# Designing a nanobody against a cupin domain protein: worked problems

The target is a cupin domain-containing protein from Candidatus Methanoperedens nitroreducens.

Target sequence: MIEMKDALQTAPTVYTLLMENDRVRVLDVRVKPGEKVAMHAHPDHVAYVLGGQRLKFTSKDGKSKEYELKAGQVLWIEAGPHSVENISKVEAHVIMVELKPLIRPEIL

Starting nanobody, numbered sequentially along the chain: QVQLQESGGGLVQAGGSLRLSCAASGSTRPFYYMGWYRQAPGKQREFVAISWGYYTDYAGSVKGRFTISRDNAKNTVYLQMNSLEPEDTAVYYCNVYYQGRDYWGQGTQVTVSA

The two are predicted to dock like this:
Amino acid sequence: MIEMKDALQTAPTVYTLLMENDRVRVLDVRVKPGEKVAMHAHPDHVAYVLGGQRLKFTSKDGKSKEYELKAGQVLWIEAGPHSVENISKVEAHVIMVELKPLIRPEIL
Amino acid sequence: QVQLQESGGGLVQAGGSLRLSCAASGSTRPFYYMGWYRQAPGKQREFVAISWGYYTDYAGSVKGRFTISRDNAKNTVYLQMNSLEPEDTAVYYCNVYYQGRDYWGQGTQVTVSA
Repeated sequence: MIEMKDALQTAPTVYTLLMENDRVRVLDVRVKPGEKVAMHAHPDHVAYVLGGQRLKFTSKDGKSKEYELKAGQVLWIEAGPHSVENISKVEAHVIMVELKPLIRPEIL
Repeated sequence: QVQLQESGGGLVQAGGSLRLSCAASGSTRPFYYMGWYRQAPGKQREFVAISWGYYTDYAGSVKGRFTISRDNAKNTVYLQMNSLEPEDTAVYYCNVYYQGRDYWGQGTQVTVSA
């Protein structure tokens, strides 16, 4: 059985709520050197990188990819589950803007 | 390519129950956003329910009566409809939002007689 778990509940030391309204939830993300974050899911989101060096992301199918972080990067990341490991000696620091779904179809 | 197939519609008397199913294909991963909309004759399509991650949301008119659920291993979303009213009569559409696009099934008719 595949479950999707919330980031704040899964990793409350990594994700900190900055603000939330009906459109977005904004998280401060800090992953310490060597820290591993258990499998959890995000909706579609924007990530703004403030600092860090290298993270390893593992998707639900067990495949992993390493990414080099660069301060000032802005990324669009599609919804889905992942786990994260900071495989560097530099704290990763990201502002994450999660998008809430549009509830209505377009009005004609 | 994402394809959606609804089932479970039919005719039921007021106060009755139906369970709709929507099998999704076109991805080996479970879809994150899956939901249900409906369209009554002469009206615009309206939101019914959505499952997104561990969250669920409902239209106010169905809250407490309808329950959305999913089986991620089967990439299938369900709508359990209880305490049906004639005003619930509509074509019910499965919806998936994926990679910036909405995908829709063909619809399944639900008719609630007084």

Every structure and every verdict on binding below is computed, not measured.

## 1. Y32I

Problem: Tyr32 sits in CDR1 of the starting nanobody. The model gives this design no placement on the target that can be trusted, so the residue's contacts are unknown. The replacement trades an aromatic ring with a hydroxyl for a branched aliphatic chain. Is the Y32I variant a stronger or weaker binder than the working design?

Solution: Weaker, by prediction, so Tyr32 stays. Ile32 has no reliable contacts either. Isoleucine cannot offer a ring or a hydroxyl, but without a trusted pose the cause stays open.

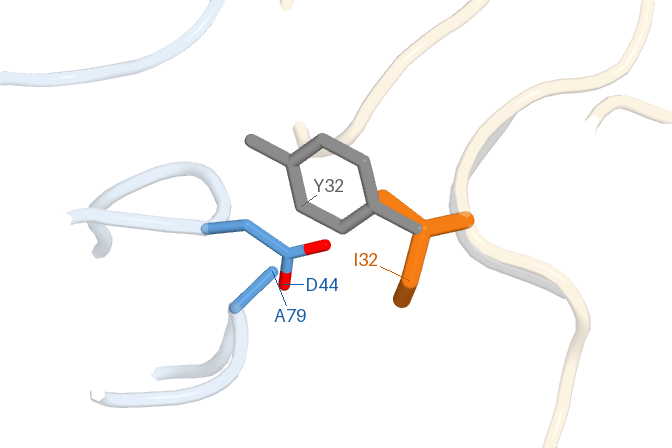
Close-up of Y32I with the target's Asp44 and Ala79; the old side chain is gray, the new one orange and the target's residues blue. The close-ups each come from a single predicted structure, whose polar contacts are dashed; the text follows the consensus of the predictions, so the two can differ.

## 2. Y32W + I50Y + Y54K

Problem: This candidate enlarges the ring at CDR1 position 32 and changes two CDR2 positions, putting an aromatic residue at 50 and a positive charge at 54. What the three original residues touch is still unresolved. Is there any predicted binding benefit from Y32W + I50Y + Y54K?

Solution: None. The set is a predicted liability and is dropped. The new side chains have no dependable contacts, and with three replacements made at once, the fault cannot be assigned to any one of them.

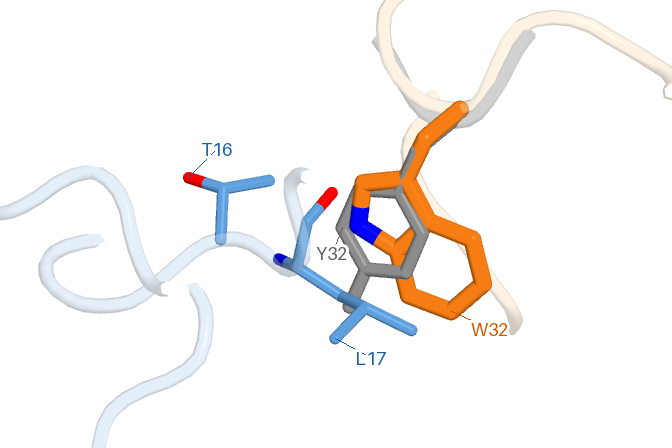
Close-up of Y32W, with the target's Thr16 and Leu17.

## 3. Y33N

Problem: Tyr33, next along CDR1, becomes asparagine, which is smaller, polar and not aromatic. The contacts of Tyr33 are not yet known. Does Y33N impair predicted binding to the target?

Solution: Yes, binding is predicted to be impaired, and Tyr33 is kept. Asn33 gains no contact that can be relied on. The loss of aromatic surface may matter, though the model shows no interface to confirm it.

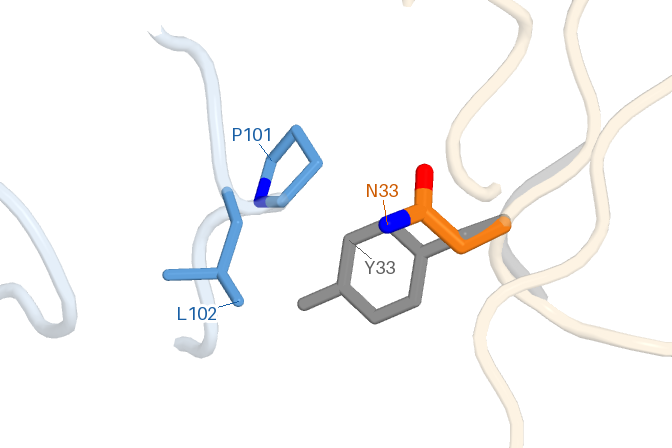
Close-up of Y33N, with the target's Pro101 and Leu102.

## 4. Y32F + Y33R + Y54K

Problem: Phe32 keeps the ring of Tyr32 but loses its hydroxyl, while Arg33 and Lys54 bring positive charge to CDR1 and CDR2. The old residues still lack a trusted pose. Where does the Y32F + Y33R + Y54K variant land relative to the working design?

Solution: Below it, by prediction, so none of the three is carried forward. No contact can be read with confidence, and the contacts therefore do not explain the result. Nor does the trial show whether the missing hydroxyl or the added charge is to blame.

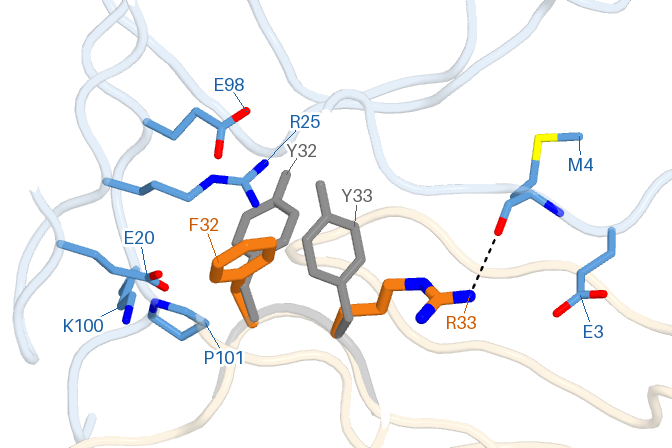
Close-up of Y32F and Y33R, with target residues including Met4, Glu20, Glu98 and Pro101.

## 5. D57F

Problem: Asp57 lies near the end of CDR2, with its contacts unresolved. The replacement swaps a small acid for a large hydrophobic ring. Would the D57F variant hurt the nanobody's predicted grip on the target?

Solution: Yes, it is predicted to weaken binding, and Asp57 remains. Phe57 finds no dependable partner. Added hydrophobic bulk does not help by itself here, but the model does not show why.

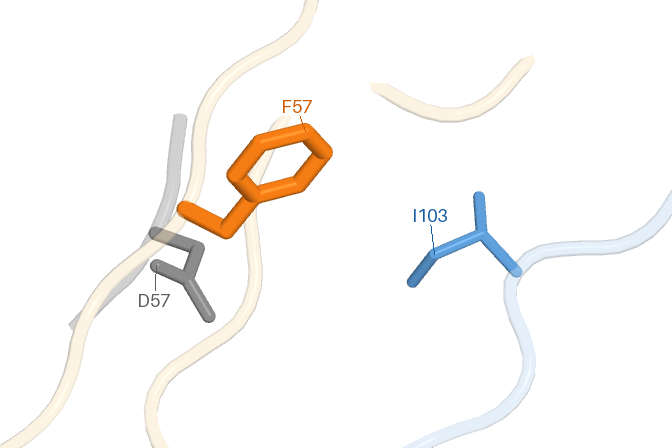
Close-up of D57F, with the target's Ile103.

## 6. W52Y

Problem: Trp52, in CDR2, is exchanged for tyrosine, a smaller ring that carries a hydroxyl. Its role at the interface is still undefined. Is the W52Y variant a stronger or weaker binder than the working design?

Solution: Weaker, according to the model, and Trp52 is retained. Tyr52 has no trusted contacts. The smaller ring may offer too little surface, an inference that needs a clearer pose to test.

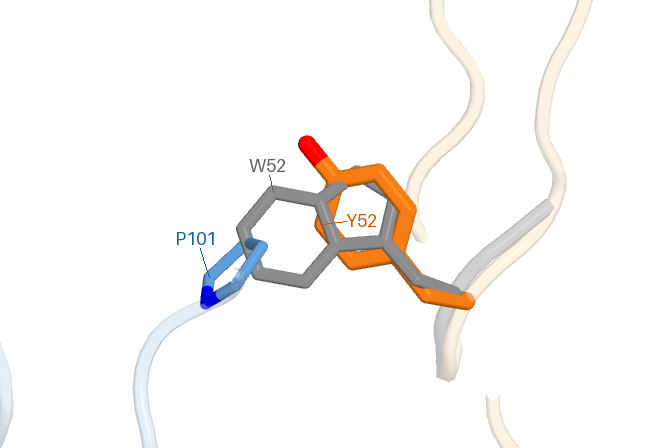
Close-up of W52Y, with the target's Pro101.

## 7. P30A + Y33R + Y54N

Problem: In CDR1, Pro30 gives way to the small, less rigid alanine and Tyr33 to arginine; in CDR2, Tyr54 becomes asparagine. None of the old residues has known contacts. Is there any predicted binding benefit from P30A + Y33R + Y54N?

Solution: None. It is a predicted liability, and the working design is still the starting sequence. The new residues make no reliable contacts, and the three effects cannot be separated.

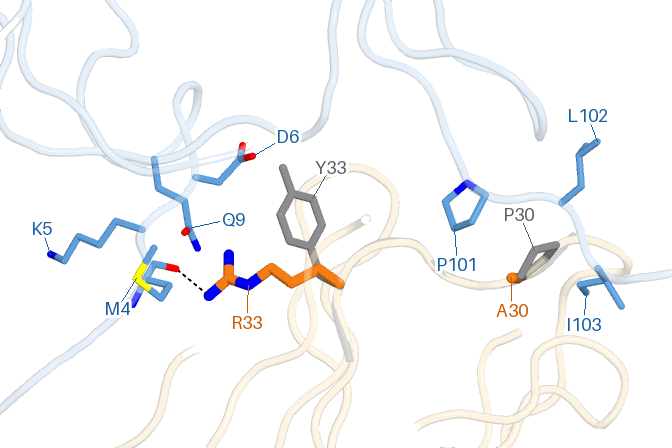
Close-up of P30A and Y33R, with target residues including Met4, Lys5, Asp6 and Pro101.

## 8. Y54E

Problem: Tyr54 of CDR2, its contacts still unresolved, is replaced alone. Glutamate swaps the ring for a flexible, negatively charged chain. Does Y54E impair predicted binding to the target?

Solution: No, it is predicted to improve binding, and Glu54 joins the working design. A trusted pose now appears. Glu54 lies against the target's Met4, Lys5 and Asp6, and its side chain hydrogen-bonds to the backbone of Asp6. A long, flexible chain probably suits this loop.

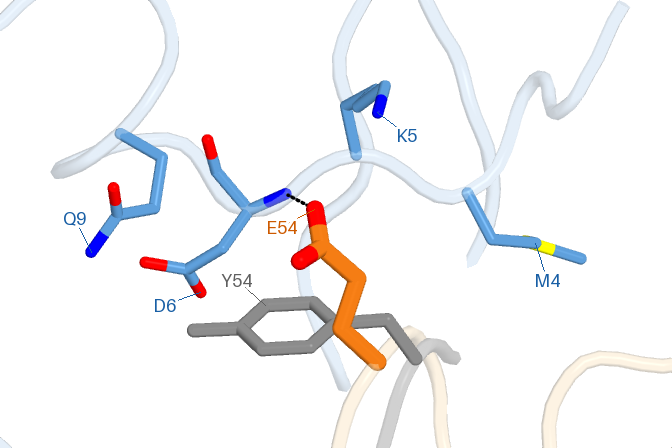
Close-up of Y54E, with the target's Met4, Lys5, Asp6 and Gln9.

## 9. Y32V

Problem: With a trusted pose, the role of Tyr32 can be read: it rests on the target's Met4, Ala41, His42, Pro43 and Ala79. Valine is much smaller and has no ring. Where does the Y32V variant land relative to the working design?

Solution: Far below it, by prediction, so Tyr32 stays. The trusted pose is lost, and Val32 has no contacts to report. Valine probably covers too little of this largely nonpolar patch.

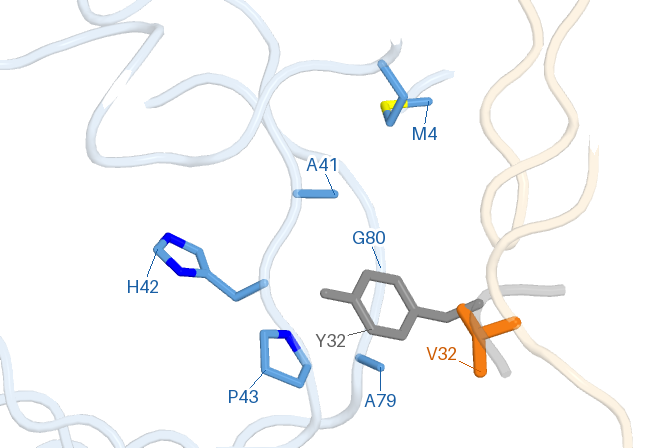
Close-up of Y32V, with target residues including Met4, His42, Pro43 and Ala79.

## 10. E54M

Problem: Glu54 packs against the target's Met4, Lys5 and Asp6 and hydrogen-bonds to the backbone of Asp6. Methionine is similarly long and flexible but uncharged. Would the E54M variant hurt the nanobody's predicted grip on the target?

Solution: No, binding is predicted to hold about steady. With no clear gain, Glu54 stays. Met54 touches the target's Lys5, Asp6 and Gln9 without the hydrogen bond. Elsewhere, the nanobody's Arg29 gains a salt bridge with the target's Asp61 and Trp52 reaches Pro43, while Tyr55 loses a hydrogen bond to Arg25. These gains and losses may roughly cancel.

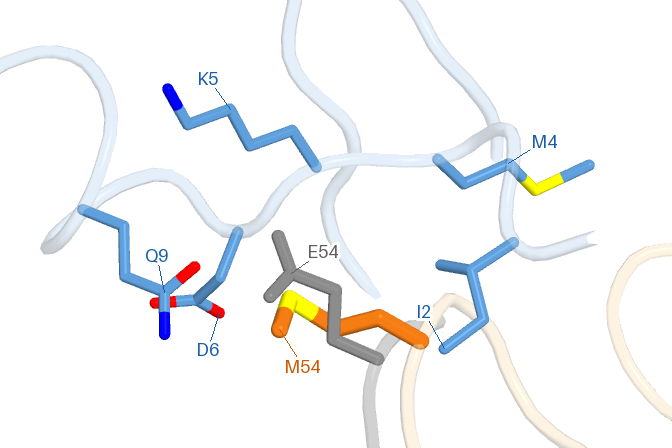
Close-up of E54M, with target residues including Met4, Lys5, Asp6 and Gln9.

## 11. Y33G

Problem: Tyr33 packs against the target's Pro43, Ala79 and Pro101, and its side chain hydrogen-bonds to the backbone of Asp44. Glycine removes that side chain altogether. Is the Y33G variant a stronger or weaker binder than the working design?

Solution: Far weaker, by prediction, and Tyr33 is kept. No trusted pose survives. Glycine can supply neither the packing nor the side-chain hydrogen bond, which probably accounts for the drop.

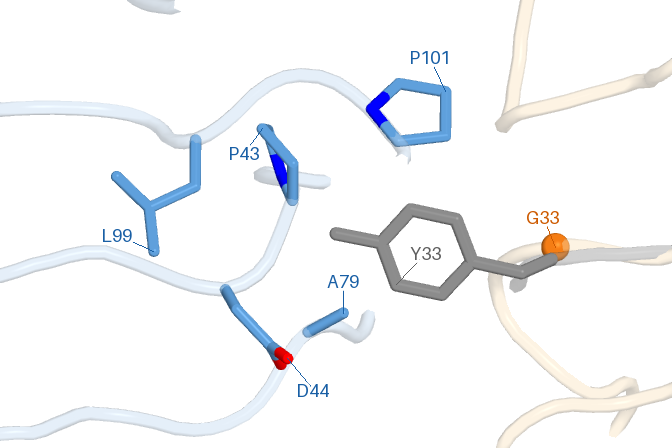
Close-up of Y33G, with target residues including Pro43, Asp44, Ala79 and Pro101.

## 12. I50A + W52Y + Y97F

Problem: In CDR2, Ile50 and Trp52 both pack against the target's Pro101. Tyr97, in CDR3, makes only slight contact with Asp44 and Arg104. The candidate trims the first two side chains and strips the hydroxyl from the third. Is there any predicted binding benefit from I50A + W52Y + Y97F?

Solution: None. It is a large predicted liability, and all three old residues stay. The trusted pose disappears. Less nonpolar surface facing Pro101 is a plausible cause, but the trial does not isolate any one replacement.

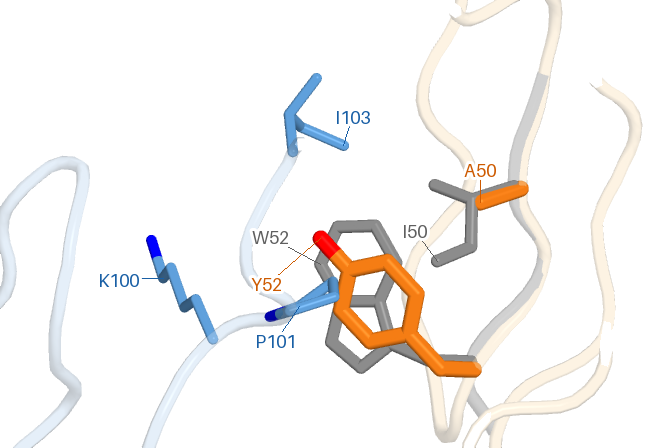
Close-up of I50A and W52Y, with the target's Lys100, Pro101 and Ile103.

## 13. Y32Q + Y33I + W52Y

Problem: Tyr32 covers the target's Met4, Ala41, His42, Pro43 and Ala79. Tyr33 packs on Pro43, Ala79 and Pro101 and hydrogen-bonds to the backbone of Asp44, while Trp52 packs on Pro101. The candidate removes both CDR1 rings and shrinks the one in CDR2. Does Y32Q + Y33I + W52Y impair predicted binding to the target?

Solution: Yes, binding is predicted to be badly impaired, and nothing is carried forward. No reliable contacts remain. The joint loss of aromatic surface fits the result, though the share of each position is unknown.

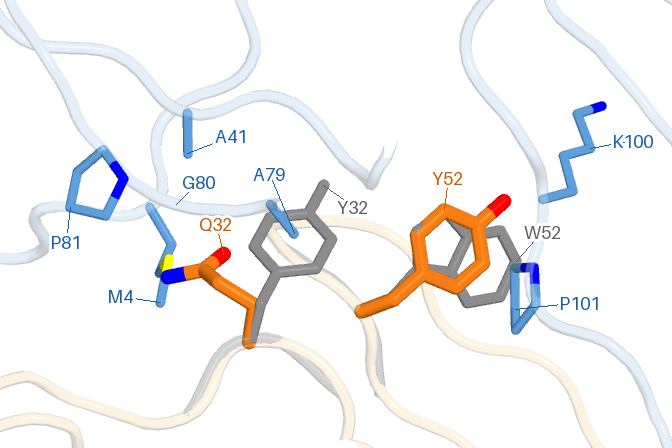
Close-up of Y32Q and W52Y, with target residues including Met4, Ala79, Pro81 and Pro101.

## 14. G53L + E54M + D102E

Problem: Gly53 of CDR2 only grazes the target's Met4. Glu54 packs on Met4, Lys5 and Asp6 and hydrogen-bonds to the backbone of Asp6. In CDR3, Asp102 forms a salt bridge with Arg104. The replacements add a nonpolar chain, remove a charge and lengthen an acid. Where does the G53L + E54M + D102E variant land relative to the working design?

Solution: Far above it, by prediction, and all three are carried forward. Leu53 now packs on the target's Met4, His42 and Pro43; Met54 keeps its packing but not the hydrogen bond; Glu102 keeps the salt bridge. The nanobody's Arg29 gains a salt bridge with Glu78, and Tyr32 shifts from His42 and Pro43 to Gly80 and Pro81. Pro30 leaves Met4. The added nonpolar surface of Leu53 may help, but the three replacements are not separated.

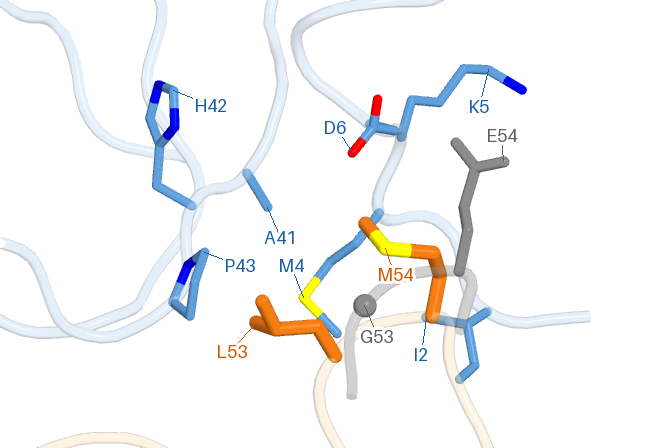
Close-up of G53L and E54M, with target residues including Met4, Lys5, His42 and Pro43.

## 15. R29I + Y32W + Y55P

Problem: Arg29 of CDR1 packs on and salt-bridges the target's Glu78, and hydrogen-bonds to the backbone of Ala79. Tyr32 now covers Met4, Ala79, Gly80 and Pro81, and Tyr55 of CDR2 hydrogen-bonds to Asp6. Would the R29I + Y32W + Y55P variant hurt the nanobody's predicted grip on the target?

Solution: Yes, it is predicted to weaken binding greatly, and the working design is unchanged. The trusted pose is gone. Isoleucine cannot pair with Glu78, nor can the proline side chain hydrogen-bond to Asp6; either loss, or the larger ring at 32, may contribute.

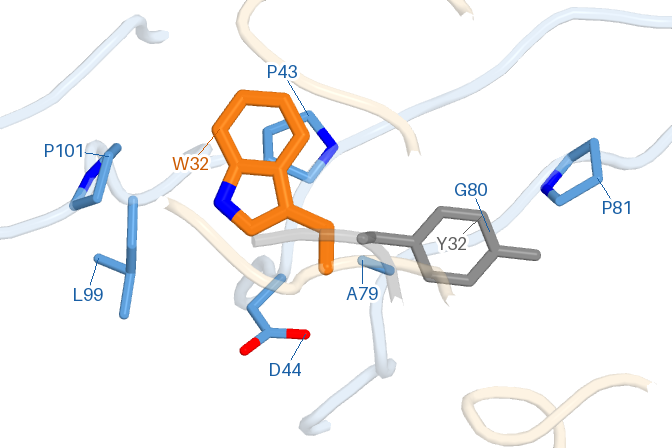
Close-up of Y32W, with target residues including Ala79, Gly80, Pro81 and Pro101.

## 16. Y32T + Y33T + L53W

Problem: Tyr32 packs on the target's Met4, Ala79, Gly80 and Pro81. Tyr33 packs on Asp44, Ala79 and Pro101 and hydrogen-bonds to the backbone of Asp44. Leu53 packs on Met4, His42 and Pro43. Two tyrosines become small threonines, and the leucine becomes a bulky tryptophan. Is the Y32T + Y33T + L53W variant a stronger or weaker binder than the working design?

Solution: Much weaker, by prediction, so all three old residues stay. None of the new ones has a trusted contact. Threonine probably covers too little surface at 32 and 33; the effect of Trp53 alone cannot be judged.

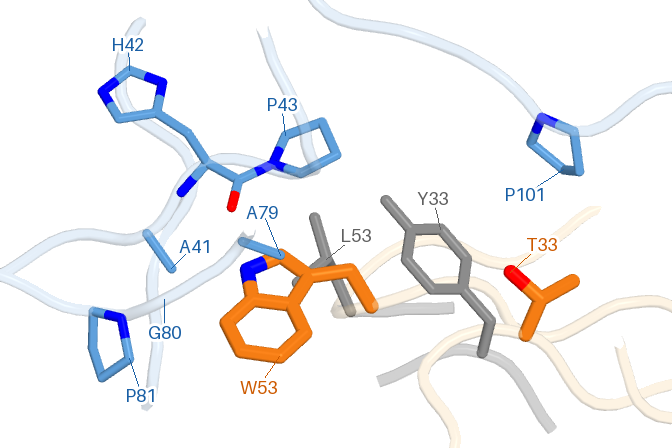
Close-up of Y33T and L53W, with target residues including His42, Pro43, Ala79 and Pro101.

## 17. T28S + I50L + Q99S

Problem: Thr28 of CDR1 has no steady contact with the target. Ile50 of CDR2 packs on Pro101 and Ile103, and Gln99 of CDR3 only brushes Glu78. All three replacements are conservative in polarity. Is there any predicted binding benefit from T28S + I50L + Q99S?

Solution: Yes, a predicted benefit, and all three join the working design. Ser99 hydrogen-bonds to the target's Glu78, Leu50 keeps the contacts of Ile50, and Ser28 still touches nothing steadily. The nanobody's Tyr37 loses a hydrogen bond to the backbone of Arg104. The new polar contact may outweigh that loss, but the trial does not isolate it.

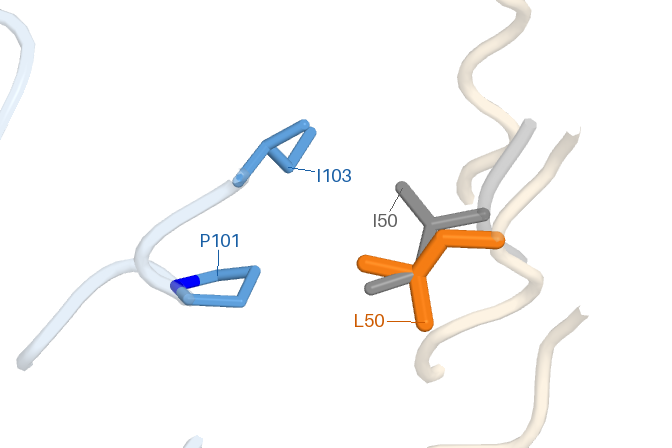
Close-up of I50L, with the target's Pro101 and Ile103.

## The final design

The last working design is the best overall, and is predicted to bind far better than the start. It carries T28S, I50L, G53L, Y54M, Q99S and D102E.

Final nanobody: QVQLQESGGGLVQAGGSLRLSCAASGSSRPFYYMGWYRQAPGKQREFVALSWLMYTDYAGSVKGRFTISRDNAKNTVYLQMNSLEPEDTAVYYCNVYYSGREYWGQGTQVTVSA

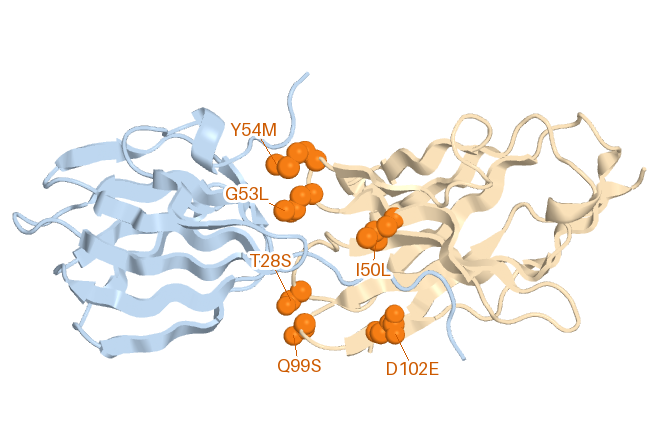
The whole final complex, with the target pale blue, the nanobody pale orange, and the side chains that differ from the start as orange spheres.

## What this target wants from a binder

The predictions favor tyrosine at CDR1 positions 32 and 33. Tyr32 covers the target's Met4, Ala79, Gly80 and Pro81; Tyr33 packs nearby and hydrogen-bonds to the backbone of Asp44. Every replacement tried at either position falls in the predictions, though some were tested only in combination. Small or ring-free side chains are best avoided there.

In CDR2, the predictions favor nonpolar surface: leucine or isoleucine at 50 against Pro101 and Ile103, tryptophan at 52 against Pro43 and Pro101, and leucine at 53 against Met4, His42 and Pro43. Tyrosine at 52 does worse even alone. Position 54 favors a long, flexible chain; glutamate and methionine are about equal in the direct swap, while lysine and asparagine appear only in failed combinations. Phenylalanine at 57 is a poor choice.

Charge and polarity matter at the edges. Arg29 pairs with the target's Glu78, an acid at 102 pairs with Arg104, Tyr55 hydrogen-bonds to Asp6, and Ser99 to Glu78. Keeping these partners matched is sensible, though no trial isolates their worth.

The framework also contributes: Phe47 packs on Ile103 and Pro105, while Tyr37, Arg45 and Trp104 meet Ile107. Glu46 sits near the target's Glu106, a like-charge pairing that remains untested and is generally worth avoiding.